Nanobody design against a Bacteroidota phosphopeptide-binding protein

The target, a phosphopeptide-binding protein from Bacteroidota: MRTLTILFFSALFFSACQNTPKQAEEQMPETPEMKYKVTAFAPSASFPDAKIESMDFSQGKFKFKIGGESYKLGIQTPDADAKMCANSAQGQHIHLIVDNEPYAAKYDAEFDYEIPDGSHYLLAFLSRSYHESIKTTDASKAVKVAIAGNSITESSPIQEPMLFYSRPKGTYTGKAETEKVMLDFYLVNVTLGEDFKVKADINGEEHLLDKWQPYYIEGLPMGENTITLTLVDKDGNPVQSPLNPVSRTFTLQEDPAPGN

The starting nanobody, numbered sequentially along its chain: QVQLQESGGGLVQAGGSLRLSCAASGRILSIDASGWYRQAPGKERELVATIFESGRTYYADSVRGRFTIARDNAKNTVYLQMNSLNPEDTAVYYCNADIEETGTTGSDDYWGQGTQVTVSS

Structure prediction before any mutation:
Amino acid sequence: MRTLTILFFSALFFSACQNTPKQAEEQMPETPEMKYKVTAFAPSASFPDAKIESMDFSQGKFKFKIGGESYKLGIQTPDADAKMCANSAQGQHIHLIVDNEPYAAKYDAEFDYEIPDGSHYLLAFLSRSYHESIKTTDASKAVKVAIAGNSITESSPIQEPMLFYSRPKGTYTGKAETEKVMLDFYLVNVTLGEDFKVKADINGEEHLLDKWQPYYIEGLPMGENTITLTLVDKDGNPVQSPLNPVSRTFTLQEDPAPGN
Amino acid sequence: QVQLQESGGGLVQAGGSLRLSCAASGRILSIDASGWYRQAPGKERELVATIFESGRTYYADSVRGRFTIARDNAKNTVYLQMNSLNPEDTAVYYCNADIEETGTTGSDDYWGQGTQVTVSS
Repeated sequence: MRTLTILFFSALFFSACQNTPKQAEEQMPETPEMKYKVTAFAPSASFPDAKIESMDFSQGKFKFKIGGESYKLGIQTPDADAKMCANSAQGQHIHLIVDNEPYAAKYDAEFDYEIPDGSHYLLAFLSRSYHESIKTTDASKAVKVAIAGNSITESSPIQEPMLFYSRPKGTYTGKAETEKVMLDFYLVNVTLGEDFKVKADINGEEHLLDKWQPYYIEGLPMGENTITLTLVDKDGNPVQSPLNPVSRTFTLQEDPAPGN
Repeated sequence: QVQLQESGGGLVQAGGSLRLSCAASGRILSIDASGWYRQAPGKERELVATIFESGRTYYADSVRGRFTIARDNAKNTVYLQMNSLNPEDTAVYYCNADIEETGTTGSDDYWGQGTQVTVSS
């Protein structure tokens, strides 16, 4: 029986003078035990003039006014063919997020929607066809709202630092969607760096992200996966902010055989 | 859960027509966008046509003027009328839809299993 004890025993039995401190460091490997490769996207197509000019919700109907010349709903993002992750075949869309629940993708600027009465955090942002958020401030609306009768009755800017989960979610099918899975999240009133980070717990494996950008995740198994995102401070403690942390399950599956 | 089921594929001579159907079943609150995609052997899946909740449509250049996408909201069914077919239209055709389910938050994409269209010369 070859036990892990032999491996640990080797690491513990370096008794040569100062030679073993380096051997002990080499036997604390983090890279061979990481299952998931998390890498930043290359720069994506830019839409510096993209703008949500207004967002209204009354009597169960959202009405958005979208500005800028370069961004249009329902068309493919120019660099979509270069991205190696899931892409909406219906094109560019709004991500509508209520209380850090899974987003709804909206391809028209006006649509019916239901939001329960009460207090809510509401985030809408413009998305590329491959679901990456446009992160310039004008391309989003982030508000606290009071809802009554499927209408906003009060609205104010979100004052707190907040993290909203965007992708991955739902089901990914086939090699093109599953070999690399995009992680994207949306930040309000916080800048990542030394003082704040996003901790991504991917199926129990922790990754610290210090830049607000999308990432590819490789190595995910077929079947159900779970990602938990936590906005953390410099000491790794969760920031005291609403709806933090957030978890989402999603599924990877192979292409089905063609029907017929 | 929500399921998409395609029908209407088959073998047809060049110049002929086929009508594909995609029926959505389950707890459907809203079909926010839907479309037809195709994949020929050895090629990547490509968009053929899209119809949005508002009724706006989009067509790939290769099919514009020959194919028509339409939707019957009462039946939760999306159609693709394919006219003037040529051998280059031979592919597996897939339905896709972004759907909000009754009783849930947000929306998700769903794919059908595909239906084979073969255009002989």

All structures and outcomes here come from computer prediction, with nothing measured in a lab.

1. The first variant is S34T, in CDR1, where the binder's serine only grazes target Q90. Relative to the starting design, S34T makes the nanobody a much poorer predicted binder. Threonine also just grazes Q90, and framework L47 gains a contact with target A89. There may be little room for a branched side chain, but the contacts don't explain so large a drop.

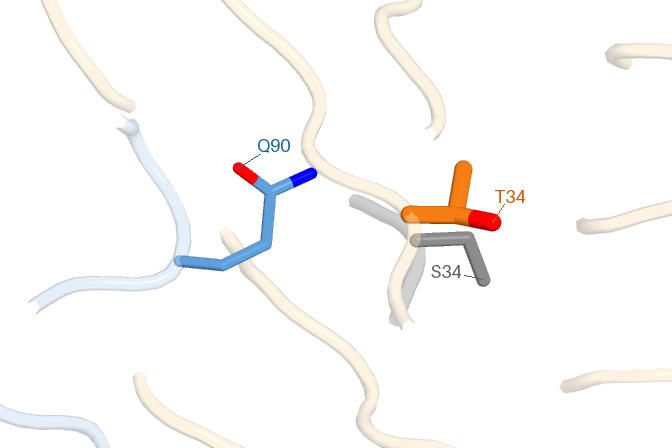
S34T near target Q90, with the old side chain in gray, the new one in orange and target residues in blue. Only one of the repeated predictions is pictured each time, with dashes for its possible hydrogen bonds; the text follows the consensus of the predictions, so the two can differ.

2. S107D/D108N changes two neighbors in CDR3. Binder S107 hydrogen-bonds with the backbone of target Y103 and A105, lies against A104 and bonds to K169 through its own backbone. Binder D108 forms a salt bridge with that same lysine. Predicted binding with S107D/D108N worsens. The new aspartate rests on target G170 and T171 instead, and the asparagine is barely in contact. Losing both the backbone pairing and the charge pair is the likely cost, though the two changes can't be separated.

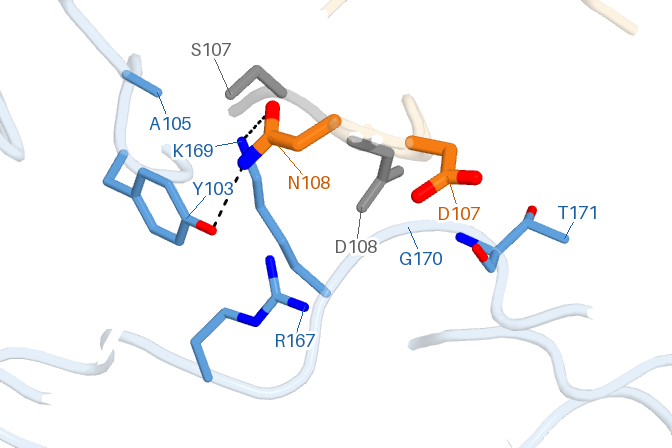
S107D/D108N near target Y103, A105, R167, K169, G170 and T171, with the old binder laid onto the new pose.

3. F52Q replaces a CDR2 ring that sits against target G74, Q90 and Y107. As a result of F52Q, computed affinity decreases sharply. Glutamine keeps only the Y107 contact, and binder S54 stops packing against target D108. A flexible amide probably can't cover this patch the way a broad, flat ring does.

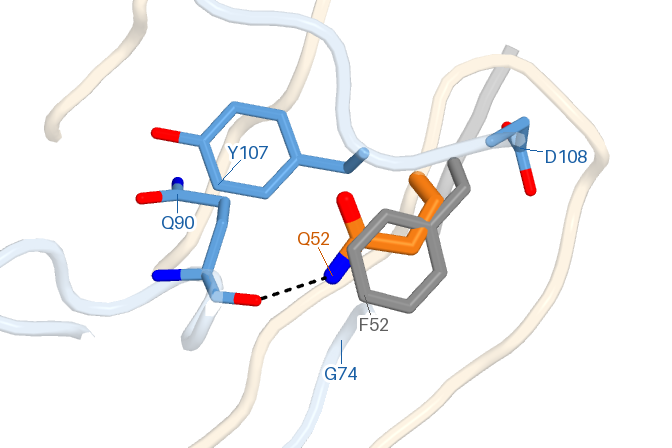
F52Q with target G74, Q90, Y107 and D108.

4. In S54A/E100L, the CDR2 serine holds target D108 through both its hydroxyl and its backbone, and the CDR3 glutamate forms a salt bridge with target K106. So here's the deal with this variant: it is predicted to bind much worse. Alanine keeps only the backbone bond, leucine settles on target Y113, and the pose shifts, taking binder Y37 off target A89 and F52 off target G74. The polar contacts may have helped hold the orientation, but either change could be responsible.

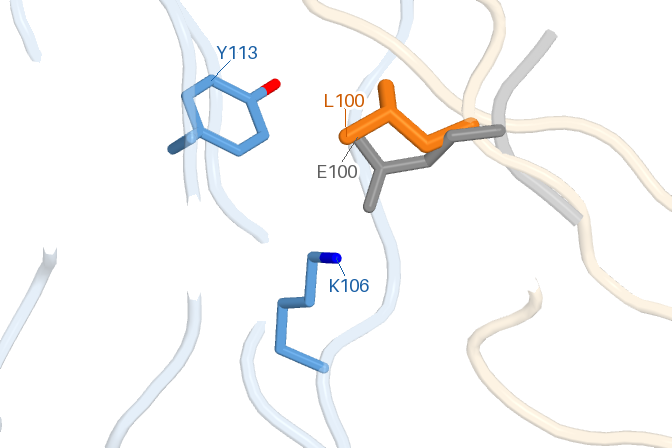
E100L with target K106 and Y113.

5. E100T changes only the glutamate paired with target K106. Predicted binding after E100T is stronger, and this becomes the working design. Threonine hydrogen-bonds to K106 and packs against target Y113. Binder L29 also comes to rest on target Y113 and E114, and the backbone of binder G103 bonds to E114. The salt bridge appears dispensable, and a short polar side chain may let CDR1 and CDR3 sit closer to this target loop.

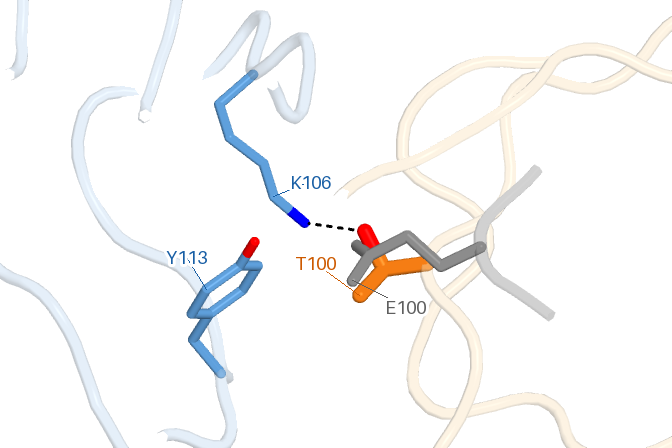
E100T with target K106 and Y113.

6. D32W swaps out the CDR1 aspartate that lies against target K106 and forms a salt bridge with it. Carrying D32W, the binder is predicted to interact far more weakly than the working design. No reliable pose emerges, so there are no new contacts to read. Tryptophan is plausibly too bulky here, and it removes a polar partner for the lysine.

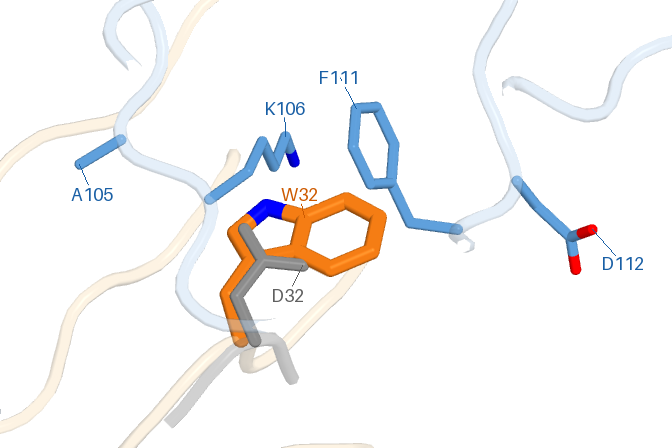
D32W near target A105, K106, F111 and D112.

7. D32N/F52Y changes that same partner of target K106, along with the ring on target G74, Q90 and Y107. Relative to the working design, the pair makes the nanobody a better predicted binder, and both changes carry forward. Asparagine hydrogen-bonds to K106 and to the backbone of target A105. Tyrosine keeps the ring contacts and adds hydrogen bonds to the backbone of G74 and Q90. K106 loses its bond to binder T100 but gains one to S30 and a salt bridge to E53. Both new side chains add a hydrogen-bond donor with little change in shape, which probably suits the target's exposed backbone, though neither can be credited alone.

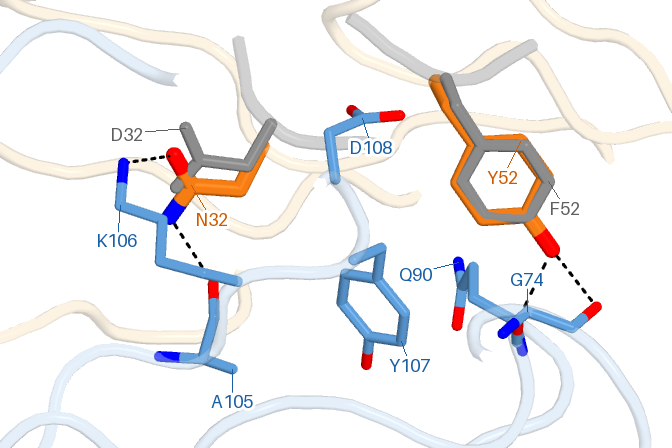
D32N/F52Y with target G74, Q90, A105, K106, Y107 and D108.

8. N96T/G106V is in CDR3, where the asparagine hydrogen-bonds to target Q90 and the glycine's backbone bonds to target Y113. Modelled binding with N96T/G106V worsens greatly. Threonine keeps the Q90 bond and touches target A89, while valine lies against target P102 and K169. The pose shifts and CDR1 loses contacts with target A105, K106 and E114. A side chain at 106 may push the loop out of place, but this variant doesn't isolate that.

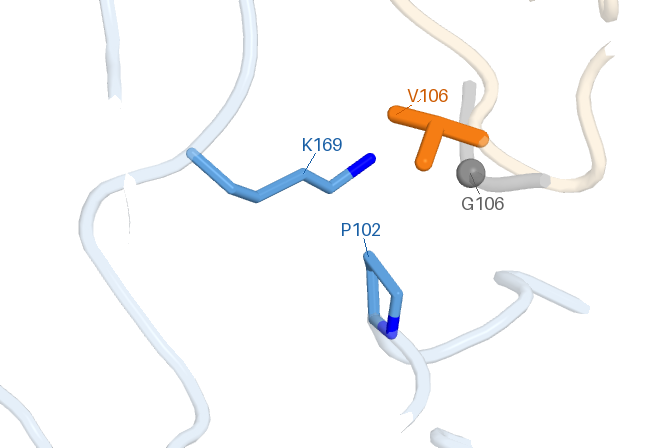
G106V near target P102 and K169, with the old binder laid onto the new pose.

9. S107R changes just the serine nestled along target Y103, A104, A105 and K169. As a result of S107R, expected affinity decreases steeply. Arginine only brushes those residues, the pose shifts, and binder N32 and Y52 lose their bonds to the backbone of target A105 and G74. Aspartate also loses the serine's contacts in variant 2, so the problem is probably fit more than the sign of the charge.

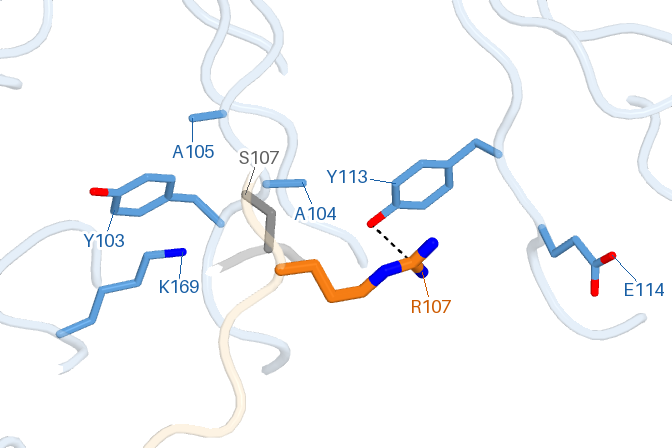
S107R with target Y103, A104, A105, Y113, E114 and K169.

10. Y52P replaces the tyrosine that covers target G74, Q90 and Y107 and bonds to the backbone of G74 and Q90. Here's the deal with Y52P: it is predicted to bind worse. Proline touches only Q90, and neighboring binder E53 loses its bonds to target K106 and D108. As with glutamine, the missing aromatic surface is a likely cause, and proline may also reshape CDR2.

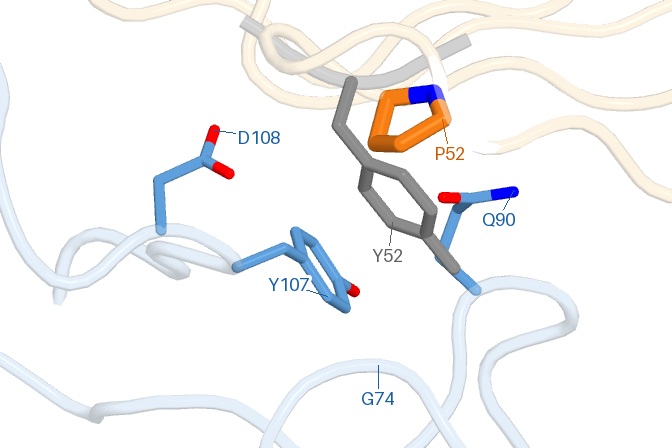
Y52P with target G74, Q90, Y107 and D108.

11. Y52F/S54T removes that tyrosine's hydroxyl and adds a methyl to the serine holding target D108. Computed binding after Y52F/S54T is much weaker. Threonine keeps the serine's contacts, while phenylalanine stays on target G74 and Y107 but loses the hydrogen bonds and the Q90 contact. That points toward the hydroxyl, although a cost from threonine can't be ruled out.

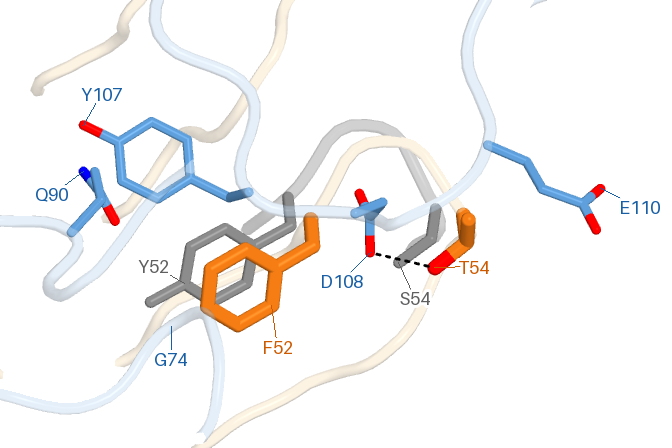
Y52F/S54T with target G74, Q90, Y107, D108 and E110.

12. D98K reverses the charge of a CDR3 residue that now makes only glancing contact with target A105. Carrying D98K, the binder has a far weaker predicted interaction than the working design, and the model can't place it with confidence. The old contact doesn't explain this. A long, positive side chain may crowd the interface or disturb CDR3 itself.

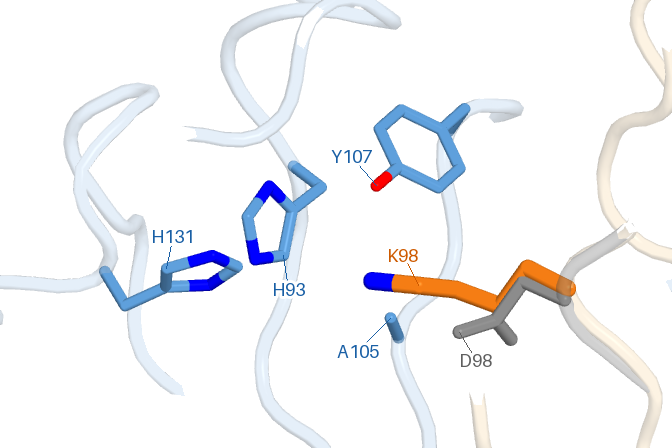
D98K near target H93, A105, Y107 and H131, with the variant laid onto the earlier design's pose.

13. R56W/D98F combines another change at that aspartate with one at the CDR2 arginine, which forms a salt bridge with target D108 and bonds to the backbone of target Y107. Relative to the working design, R56W/D98F makes the nanobody a much poorer predicted binder. Again there is no dependable pose. Losing the arginine's charge and adding bulk at 98 are both plausible causes.

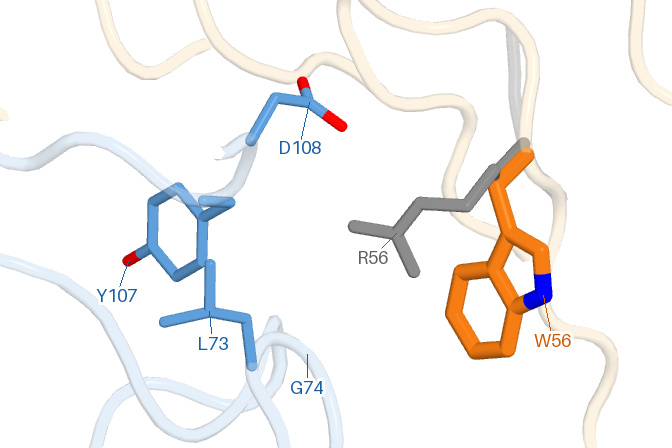
R56W near target L73, G74, Y107 and D108, with the variant laid onto the earlier design's pose.

14. G106D changes only the CDR3 glycine whose backbone bonds to target Y113. Predicted binding with G106D worsens by a wide margin. Aspartate touches target P102 and gains a salt bridge with K169, but the pose shifts and CDR1 loses the same contacts as in variant 8. Since valine and aspartate are so different, the loop probably needs glycine's small size or flexibility, and a new charge pair doesn't make up for it.

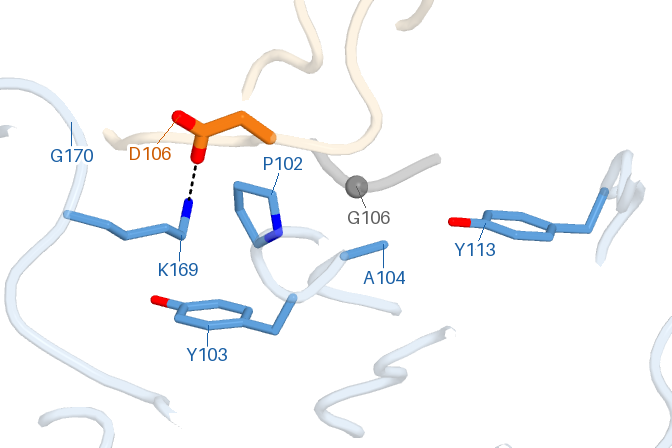
G106D with target P102, Y103, A104, Y113, K169 and G170.

15. L29F changes the CDR1 leucine resting on target Y113 and E114. As a result of L29F, predicted affinity increases, and the change is kept. Phenylalanine retains both contacts and reaches target D112 as well. Its larger, flatter surface probably covers this stretch of the target more fully.

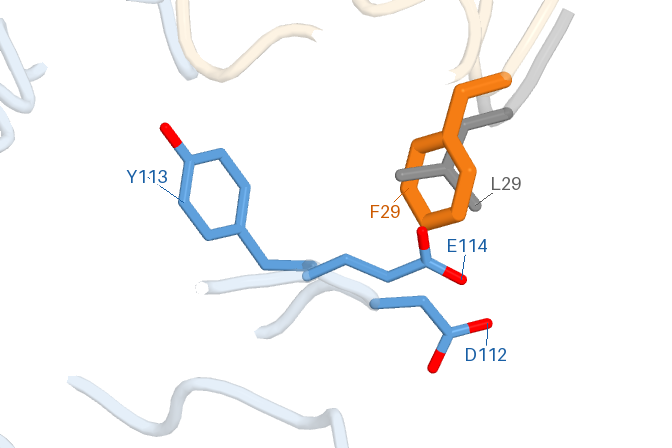
L29F with target D112, Y113 and E114.

The best design overall is L29F/D32N/F52Y/E100T, which has a confidently modelled interface and is predicted to bind far better than the start: QVQLQESGGGLVQAGGSLRLSCAASGRIFSINASGWYRQAPGKERELVATIYESGRTYYADSVRGRFTIARDNAKNTVYLQMNSLNPEDTAVYYCNADITETGTTGSDDYWGQGTQVTVSS

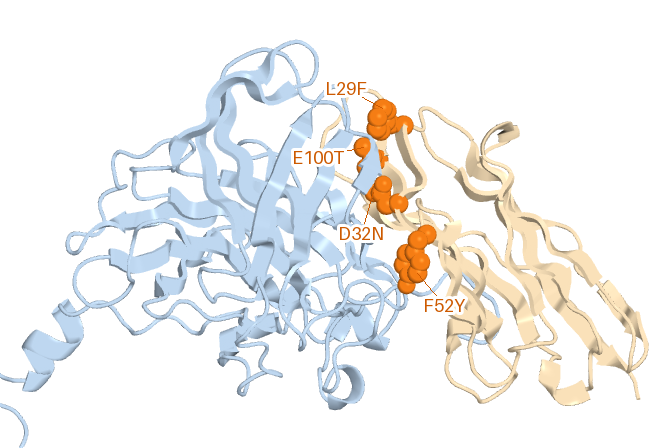
The final complex, with the target in pale blue, the binder in pale orange and the side chains that differ from the start as orange spheres.

So what does this target want? The predictions favor aromatic rings at two binder positions: phenylalanine at 29, over target D112 to E114, and tyrosine at 52, against target Q90 and Y107 with its hydroxyl near the target backbone. Around target K106 they favor compact polar residues, with binder S30 and N32 hydrogen-bonding and E53 supplying the charge. Threonine is preferred to glutamate at 100, even though it ends up without a clear contact of its own.

They also favor keeping binder S54 and R56 on target D108, binder N96 on target Q90, and binder D108 on target K169, although these were only changed in pairs. In CDR3, G106 and S107 appear to need to stay small so the loop can lie along target Y103 to A105. The predictions argue against bulk at 32, 98, 106 and 107, threonine at 34, and giving up the ring at 52. They also suggest that a new contact is a poor trade if it shifts the binder off the ones it already has.